Side-chain swaps in a minibinder against a bacterial DUF3052 domain-containing protein

This site on a bacterial DUF3052 domain-containing protein mixes small nonpolar side chains and exposed strand backbone with charges of both signs. A binder must cover the nonpolar patches while compensating polar groups for the water they lose.

Target sequence: MVGYSGTPLPKKLGIKPGHRVLLIDAPGTLAGDGVLGDHADDGAAEPYDVILLFCPDQAALHAGFPPAAARLAGNGGLWVCWPKKSSGVPTDLTENPIRDYGLARKLVDNKVCAVDATWSGLRFVYRLADR

Starting 76-residue binder: GRAAAIREIRAYIKRHPEYAKEFELLIELLRKVPEENVNEKVKEWREDDDDFGGDQDDWGEDPESPYNFVRRLANQ

In silico complex, binder last:
Amino acid sequence: MVGYSGTPLPKKLGIKPGHRVLLIDAPGTLAGDGVLGDHADDGAAEPYDVILLFCPDQAALHAGFPPAAARLAGNGGLWVCWPKKSSGVPTDLTENPIRDYGLARKLVDNKVCAVDATWSGLRFVYRLADR
Amino acid sequence: GRAAAIREIRAYIKRHPEYAKEFELLIELLRKVPEENVNEKVKEWREDDDDFGGDQDDWGEDPESPYNFVRRLANQ
Repeated sequence: MVGYSGTPLPKKLGIKPGHRVLLIDAPGTLAGDGVLGDHADDGAAEPYDVILLFCPDQAALHAGFPPAAARLAGNGGLWVCWPKKSSGVPTDLTENPIRDYGLARKLVDNKVCAVDATWSGLRFVYRLADR
Repeated sequence: GRAAAIREIRAYIKRHPEYAKEFELLIELLRKVPEENVNEKVKEWREDDDDFGGDQDDWGEDPESPYNFVRRLANQ
């Protein structure tokens, strides 16, 4: 189920024409032939306007978030994605610890989104004063 | 519960009438679910909401933004 608005996923994620998009550890259903695959950049050059970091657990979050944030454009959005409770996929992540981690890294959350039936995403941006 | 959530949403609409259309739809959705499911319906709506028609970069830093209001509502 895609929800109440009907808005296509790339638009919900803030992907615009010309944006550089990086997918980190994305499931194959979203990358490649999936809905995000045509938007993904080959990783040739930084910075990225939109980054999706798929984290099955806290270890993945802690390993992936700092390098992803370093590659983010000053006005870009970093989506931390984690498995929904309703998906049945085991995880030690929920939204509030993810939010606390990003705030400790000096970013701020400004949007949440269902990425698909399995994954939720929380968007982090650099604070306005830091851009 | 439902009544408290609807009261908070209506108070928010009064402070921010520019968001009334979106939040009236949320109220209608909350009326249709069992009381025990209200909080989960807010969380579900939040994940599918279409950010009120724009790029809202300052919403994370604004405690009165729709983003932060709904986040607090979902955590009740």

All structures and binding outcomes are computed predictions, with no experiment behind them. Each mutant derives from the best design so far, called the reference. Residues belong to the binder unless marked as the target's.

The predicted consequence of Arg46Gly + Asp50Glu + Asp51Met is weakened binding. Glycine removes the salt bridge from position 46 to target Glu95, although Lys43 takes up that partner. Glu50 reaches target Lys11, while Met51 finds no lasting contact. Glu47 loses its hydrogen bonds to target Ala114 and Ser120, perhaps because glycine loosens helix 3.

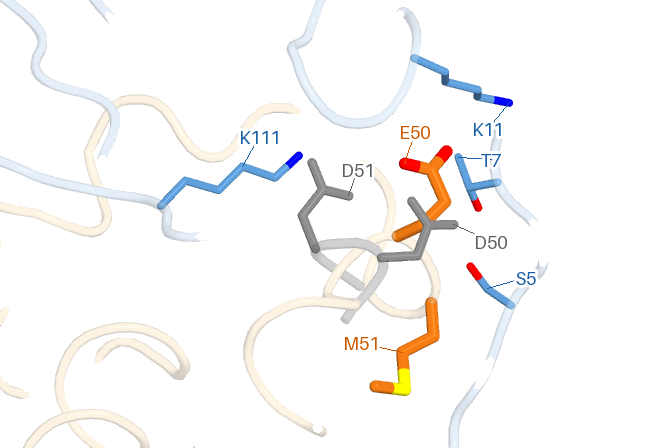
Asp50Glu and Asp51Met, with old side chains gray, new ones orange, and target Ser5, Thr7, Lys11 and Lys111 blue. Throughout, dashed lines are the polar contacts of just the one model drawn; the description keeps to bonds found in a majority of the models.

Modelling suggests that Arg46Leu + Glu47Leu + Asp49Asn may render the binder far less potent. Both helix 3 leucines rest against target Val112, but position 46 loses its salt bridge and position 47 its hydrogen bonds, including the backbone pairing with target Ala114. Position 49 remains unengaged.

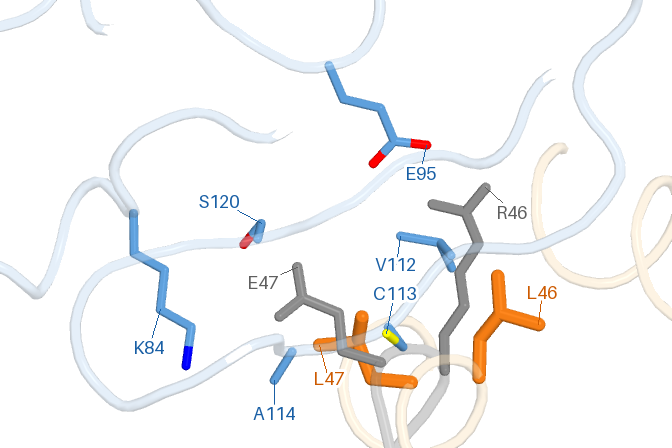
Glu47Leu and Arg46Leu with target Glu95, Val112, Cys113 and Ala114.

Predicted affinity for Lys41Tyr + Glu61Ser + Tyr67Leu drops sharply. In the reference, Lys41 hydrogen-bonds to target Tyr4, loop residue Glu61 to target Leu128, and Tyr67 of helix 4 to target Asp109. The mutant cannot be placed reliably, so its contacts are unknown.

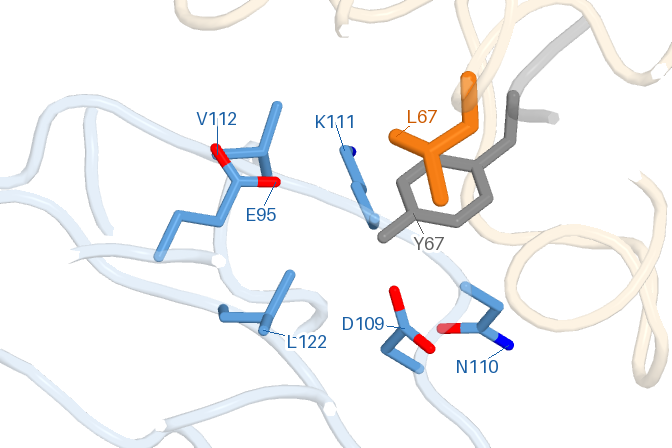
Tyr67Leu with target Asp109, Asn110 and Lys111.

In this binder, Glu44Phe + Asp51His + Gly60Asn greatly reduces computed binding. Neither Phe44 nor His51 holds onto the target. In the loop, Asn60 adds hydrogen bonds to target Asp109, but Asp48 and Asp50 lose theirs to target Ser5 and Thr7. A side chain at position 60 may shift the loop unfavorably.

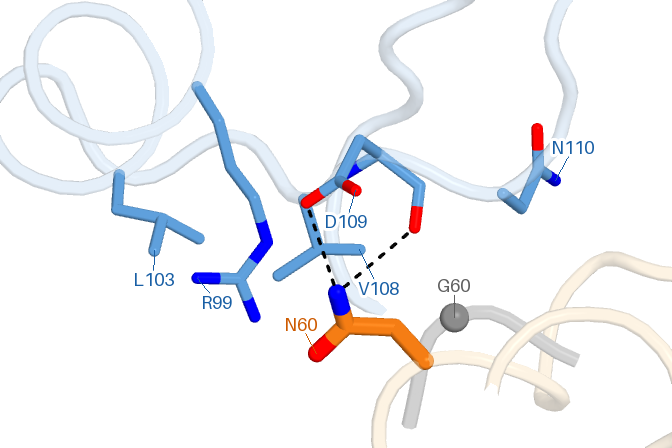
Gly60Asn with target Val108, Asp109 and Asn110.

The expected consequence of Asp49Glu + Gln56His + Gly60Asp is much weaker binding. Glu49 and His56 only graze the target. Asp60 settles against target Val108, while Glu61 exchanges its contacts with target Val108 and Leu128 for a salt bridge to target Arg127. Replacing the glycine may again disturb the loop.

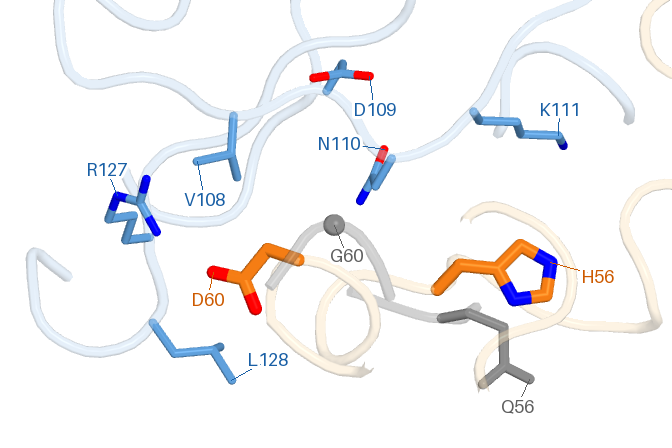
Gly60Asp and Gln56His with target Val108, Asn110, Arg127 and Leu128.

Glu47Leu + Glu61Asp + Arg71Gln is predicted to leave the binder far less potent than the reference. Leu47 keeps the backbone bond to target Ala114, Asp61 pairs with target Arg127, and Gln71 removes a positive charge beside target Arg99. These reasonable-looking contacts do not explain the drop, although Asp57 does cede its salt bridge with target Arg131 to Asp58.

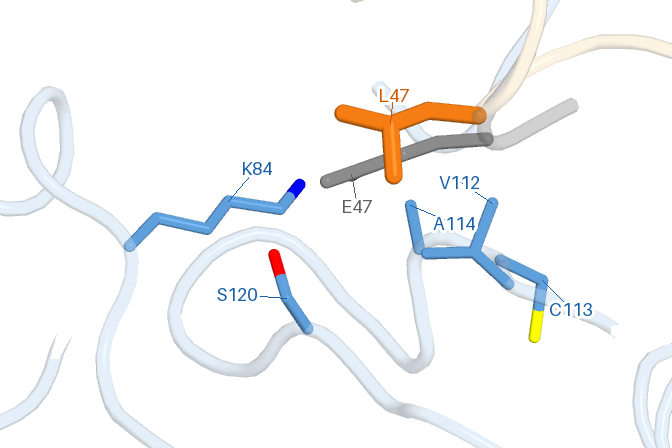
Glu47Leu with target Val112, Cys113, Ala114 and Ser120.

Computed affinity for Arg46Glu + Glu61Asp + Arg71Met falls steeply. Charge reversal at position 46 breaks its salt bridge to target Glu95, and Glu47 now lies near that same acid, suggesting repulsion. Asp61 pairs with target Arg127 but lacks the bond to target Leu128, and Met71 only brushes target Arg99.

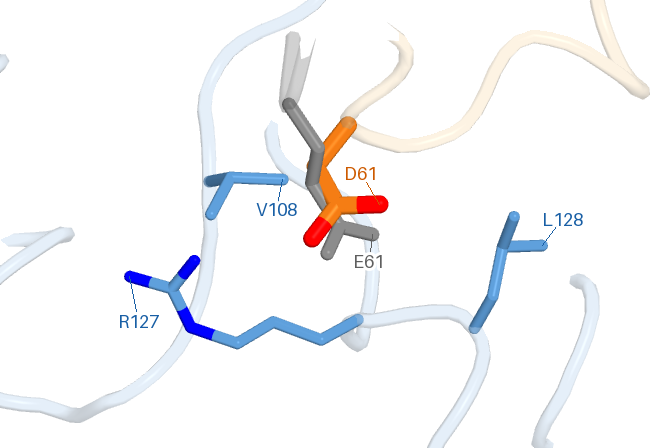
Glu61Asp with target Val108, Arg127 and Leu128.

In this binder, Asp50Gln + Glu61Phe + Tyr67Arg strongly reduces predicted binding. No dependable bound arrangement emerges. The swaps remove side chains that hydrogen-bond to target Thr7, Leu128 and Asp109, along with the ring covering target residues 109 to 111, and these losses cannot be separated.

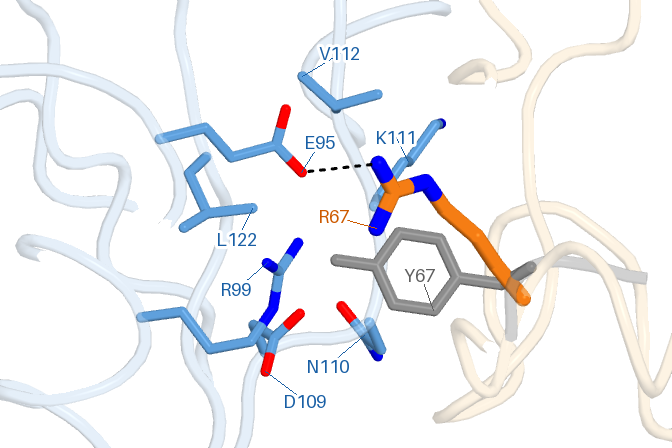
Tyr67Arg with target Arg99, Asp109, Asn110 and Lys111.

The modelled consequence of Asp48Trp + Glu61Gln + Arg71Trp is greatly weakened binding. Gln61 preserves the contacts of Glu61, and Trp71 still lies against target Arg99. In helix 3, Trp48 reaches target Ala114 but forfeits the salt bridge to target Lys12, a trade that may contribute to the loss.

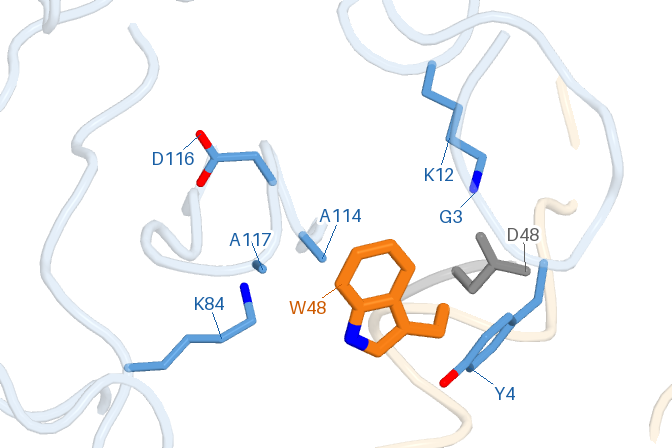
Asp48Trp with target Gly3, Tyr4, Lys12 and Ala114.

Glu47Met + Asp57Phe + Tyr67Phe may render the binder far less potent, according to the prediction. Its position on the target becomes uncertain. Phenylalanine can supply neither the salt bridges from Asp57 to target Arg123 and Arg131 nor the hydroxyl that Tyr67 offers target Asp109, and either absence could matter.

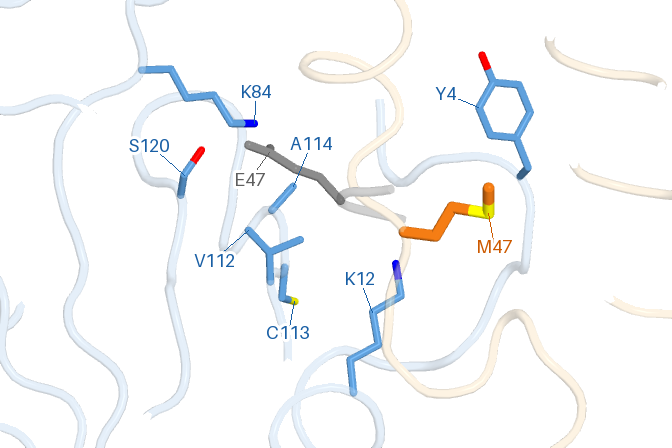
Glu47Met, laid onto the reference pose, with target Val112, Cys113 and Ala114.

Predicted affinity for Glu47Asn + Glu61Met + Asn75Gln goes down substantially. The short, polar Asn47 loses close packing on the target strand and the hydrogen bonds to target Ala114 and Ser120, a plausible cause. Met61 stays against target Val108 and Arg127 without bonding to target Leu128, and position 75 remains peripheral.

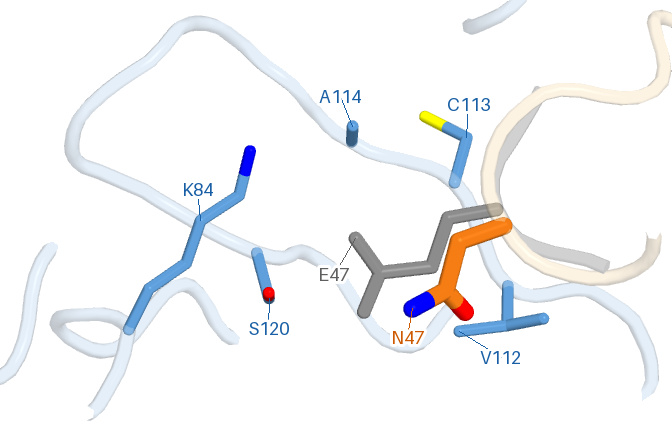
Glu47Asn with target Val112, Cys113, Ala114 and Ser120.

In this binder, Glu47Phe + Asp55Gln + Gln56Ser does not appreciably alter predicted binding, and the starting design remains the reference. Phe47 keeps the backbone bond to target Ala114 and fits against target Trp82, Val112, Cys113 and Ser120, suggesting that a charge is dispensable here. Gln55 is unengaged, while the Ser56 backbone bonds to target Asn110.

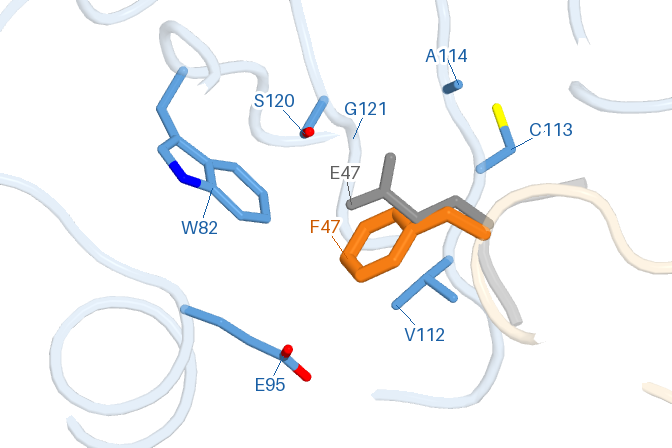
Glu47Phe with target Trp82, Val112, Cys113 and Ser120.

The predicted consequence of Leu25Tyr + Asp50Ser + Asp57Gln is strengthened binding, and this mutant becomes the reference. From helix 2, Tyr25 reaches target Tyr4, which Leu25 does not. Ser50 releases target Thr7, and Asp51 bonds to it instead. Gln57 replaces the aspartate's salt bridges with hydrogen bonds to target Asn75, Asn110 and Arg131. Either the aromatic contact or the rearranged loop could underlie the gain.

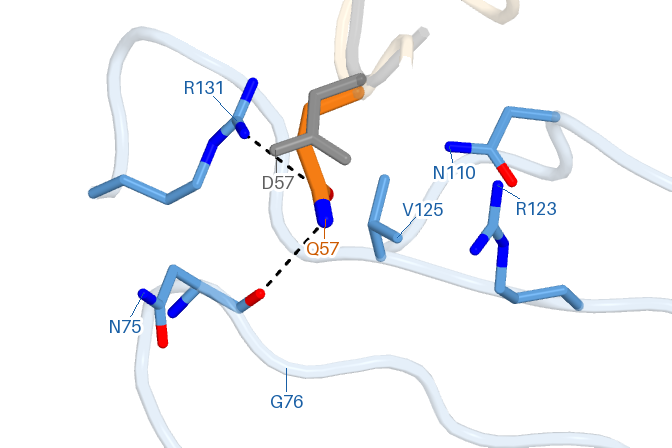
Asp57Gln with target Asn75, Asn110, Arg123 and Arg131.

Arg46Tyr + Glu61Ala + Arg71Ile is expected to make the binder far less potent than the new reference. Tyr46 and Ile71 retain packing, but the salt bridge to target Glu95 disappears and Glu47 sits near that acid. Ala61 appears too short to span target Val108 and Arg127.

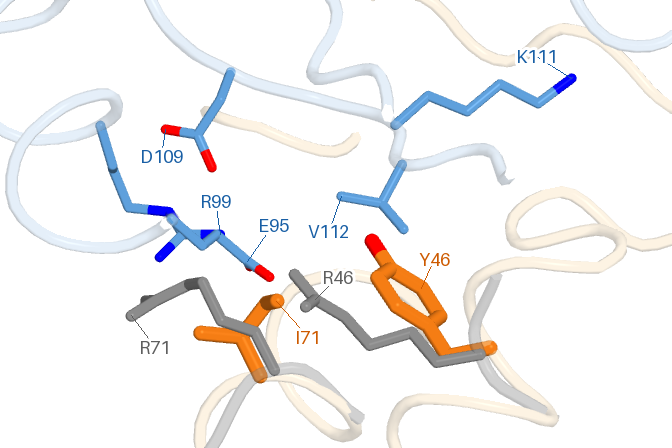
Arg71Ile and Arg46Tyr with target Glu95, Arg99 and Val112.

Modelled affinity for Asp48Trp + Gly60Ile + Tyr67Asp falls sharply. The complex is too uncertain to assign contacts. Isoleucine may crowd the loop where Gly60 skims the target strand, and Asp67 would put an acid near target Asp109, the tyrosine's hydrogen-bond partner.

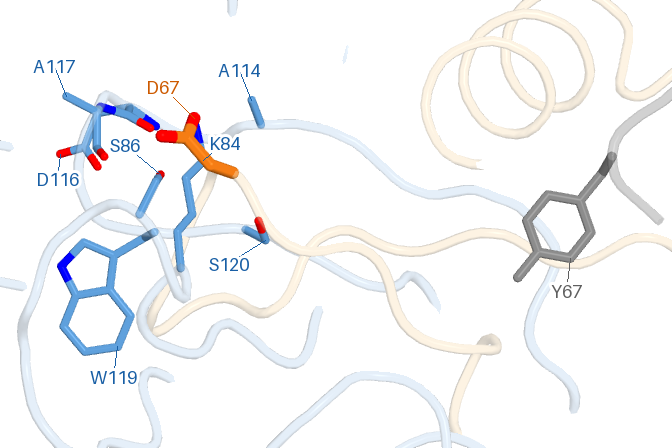
Tyr67Asp, laid onto the reference pose, with target Lys84, Ala114, Asp116 and Trp119.

In this binder, Arg46Leu + Asp49Tyr + Asn75Ala reduces computed binding. Leu46 still touches target Val112 but cannot pair with target Glu95, Tyr49 leaves target Tyr4, and Ala75 gives up a marginal contact. A restored salt bridge from Asp48 to target Lys12 apparently does not compensate.

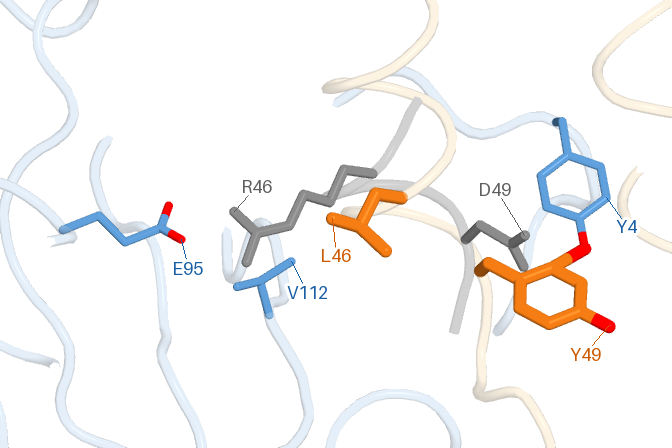
Asp49Tyr and Arg46Leu with target Tyr4, Glu95 and Val112.

The predicted consequence of Tyr25Phe + Glu47Leu + Glu61Leu is strengthened binding, and these swaps are carried forward. Leu47 drops the hydrogen bond to target Ser120 but covers target Val112 and Cys113 with its backbone pairing intact. Leu61 rests on target Val108 and Arg127 without bonding to target Leu128. Phe25 loses target Tyr4, while Asp51 gains a salt bridge to target Lys111. Nonpolar packing may explain the gain, although Glu47Leu also occurs in two much poorer mutants, so context seems to matter.

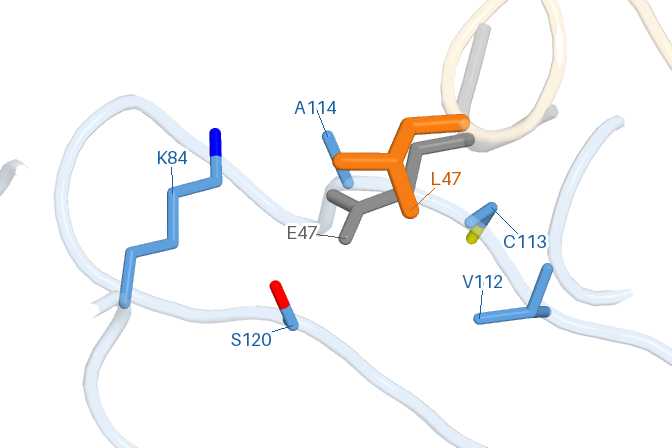
Glu47Leu with target Lys84, Val112, Cys113 and Ala114.

The best design overall is Leu25Phe + Glu47Leu + Asp50Ser + Asp57Gln + Glu61Leu. Its interface is confidently modelled, and its predicted binding is far stronger than that of the starting design.

Final sequence: GRAAAIREIRAYIKRHPEYAKEFEFLIELLRKVPEENVNEKVKEWRLDDSDFGGDQQDWGLDPESPYNFVRRLANQ

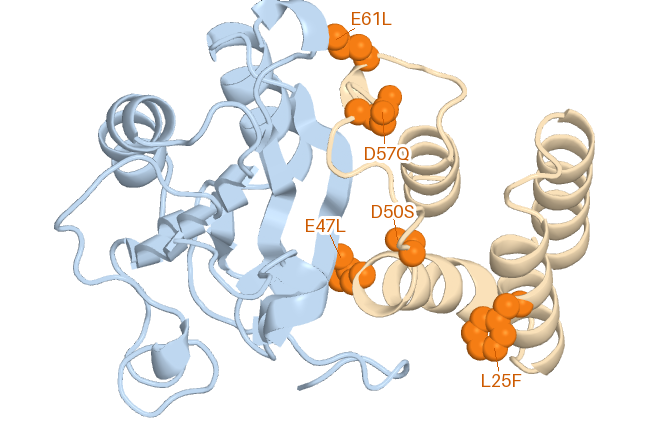
The final complex, with the target pale blue, the binder pale orange and side chains that differ from the start as orange spheres.

No swap is tested alone, so preferences at single positions are inferred. The predictions favor a binder that follows target residues 108 to 114, with leucine at 61 against target Val108, leucine at 47 against target Val112 and Cys113, and a backbone bond to target Ala114. Phenylalanine also appears tolerated at 47. The favored polar anchors are Arg46 for target Glu95, Asp51 for target Lys111 and Tyr67 for target Asp109. A polar loop containing Gln57 and Gly60 adds backbone hydrogen bonds to target Asn110 and Asp109.

The predictions argue most against replacing Tyr67, since every such mutant loses a defined binding mode. They also disfavor mutants that lose Arg46, add a side chain at 60, or carry Asn47, Trp48 or a short residue at 61. Even Arg71, despite its like charge beside target Arg99, appears best retained.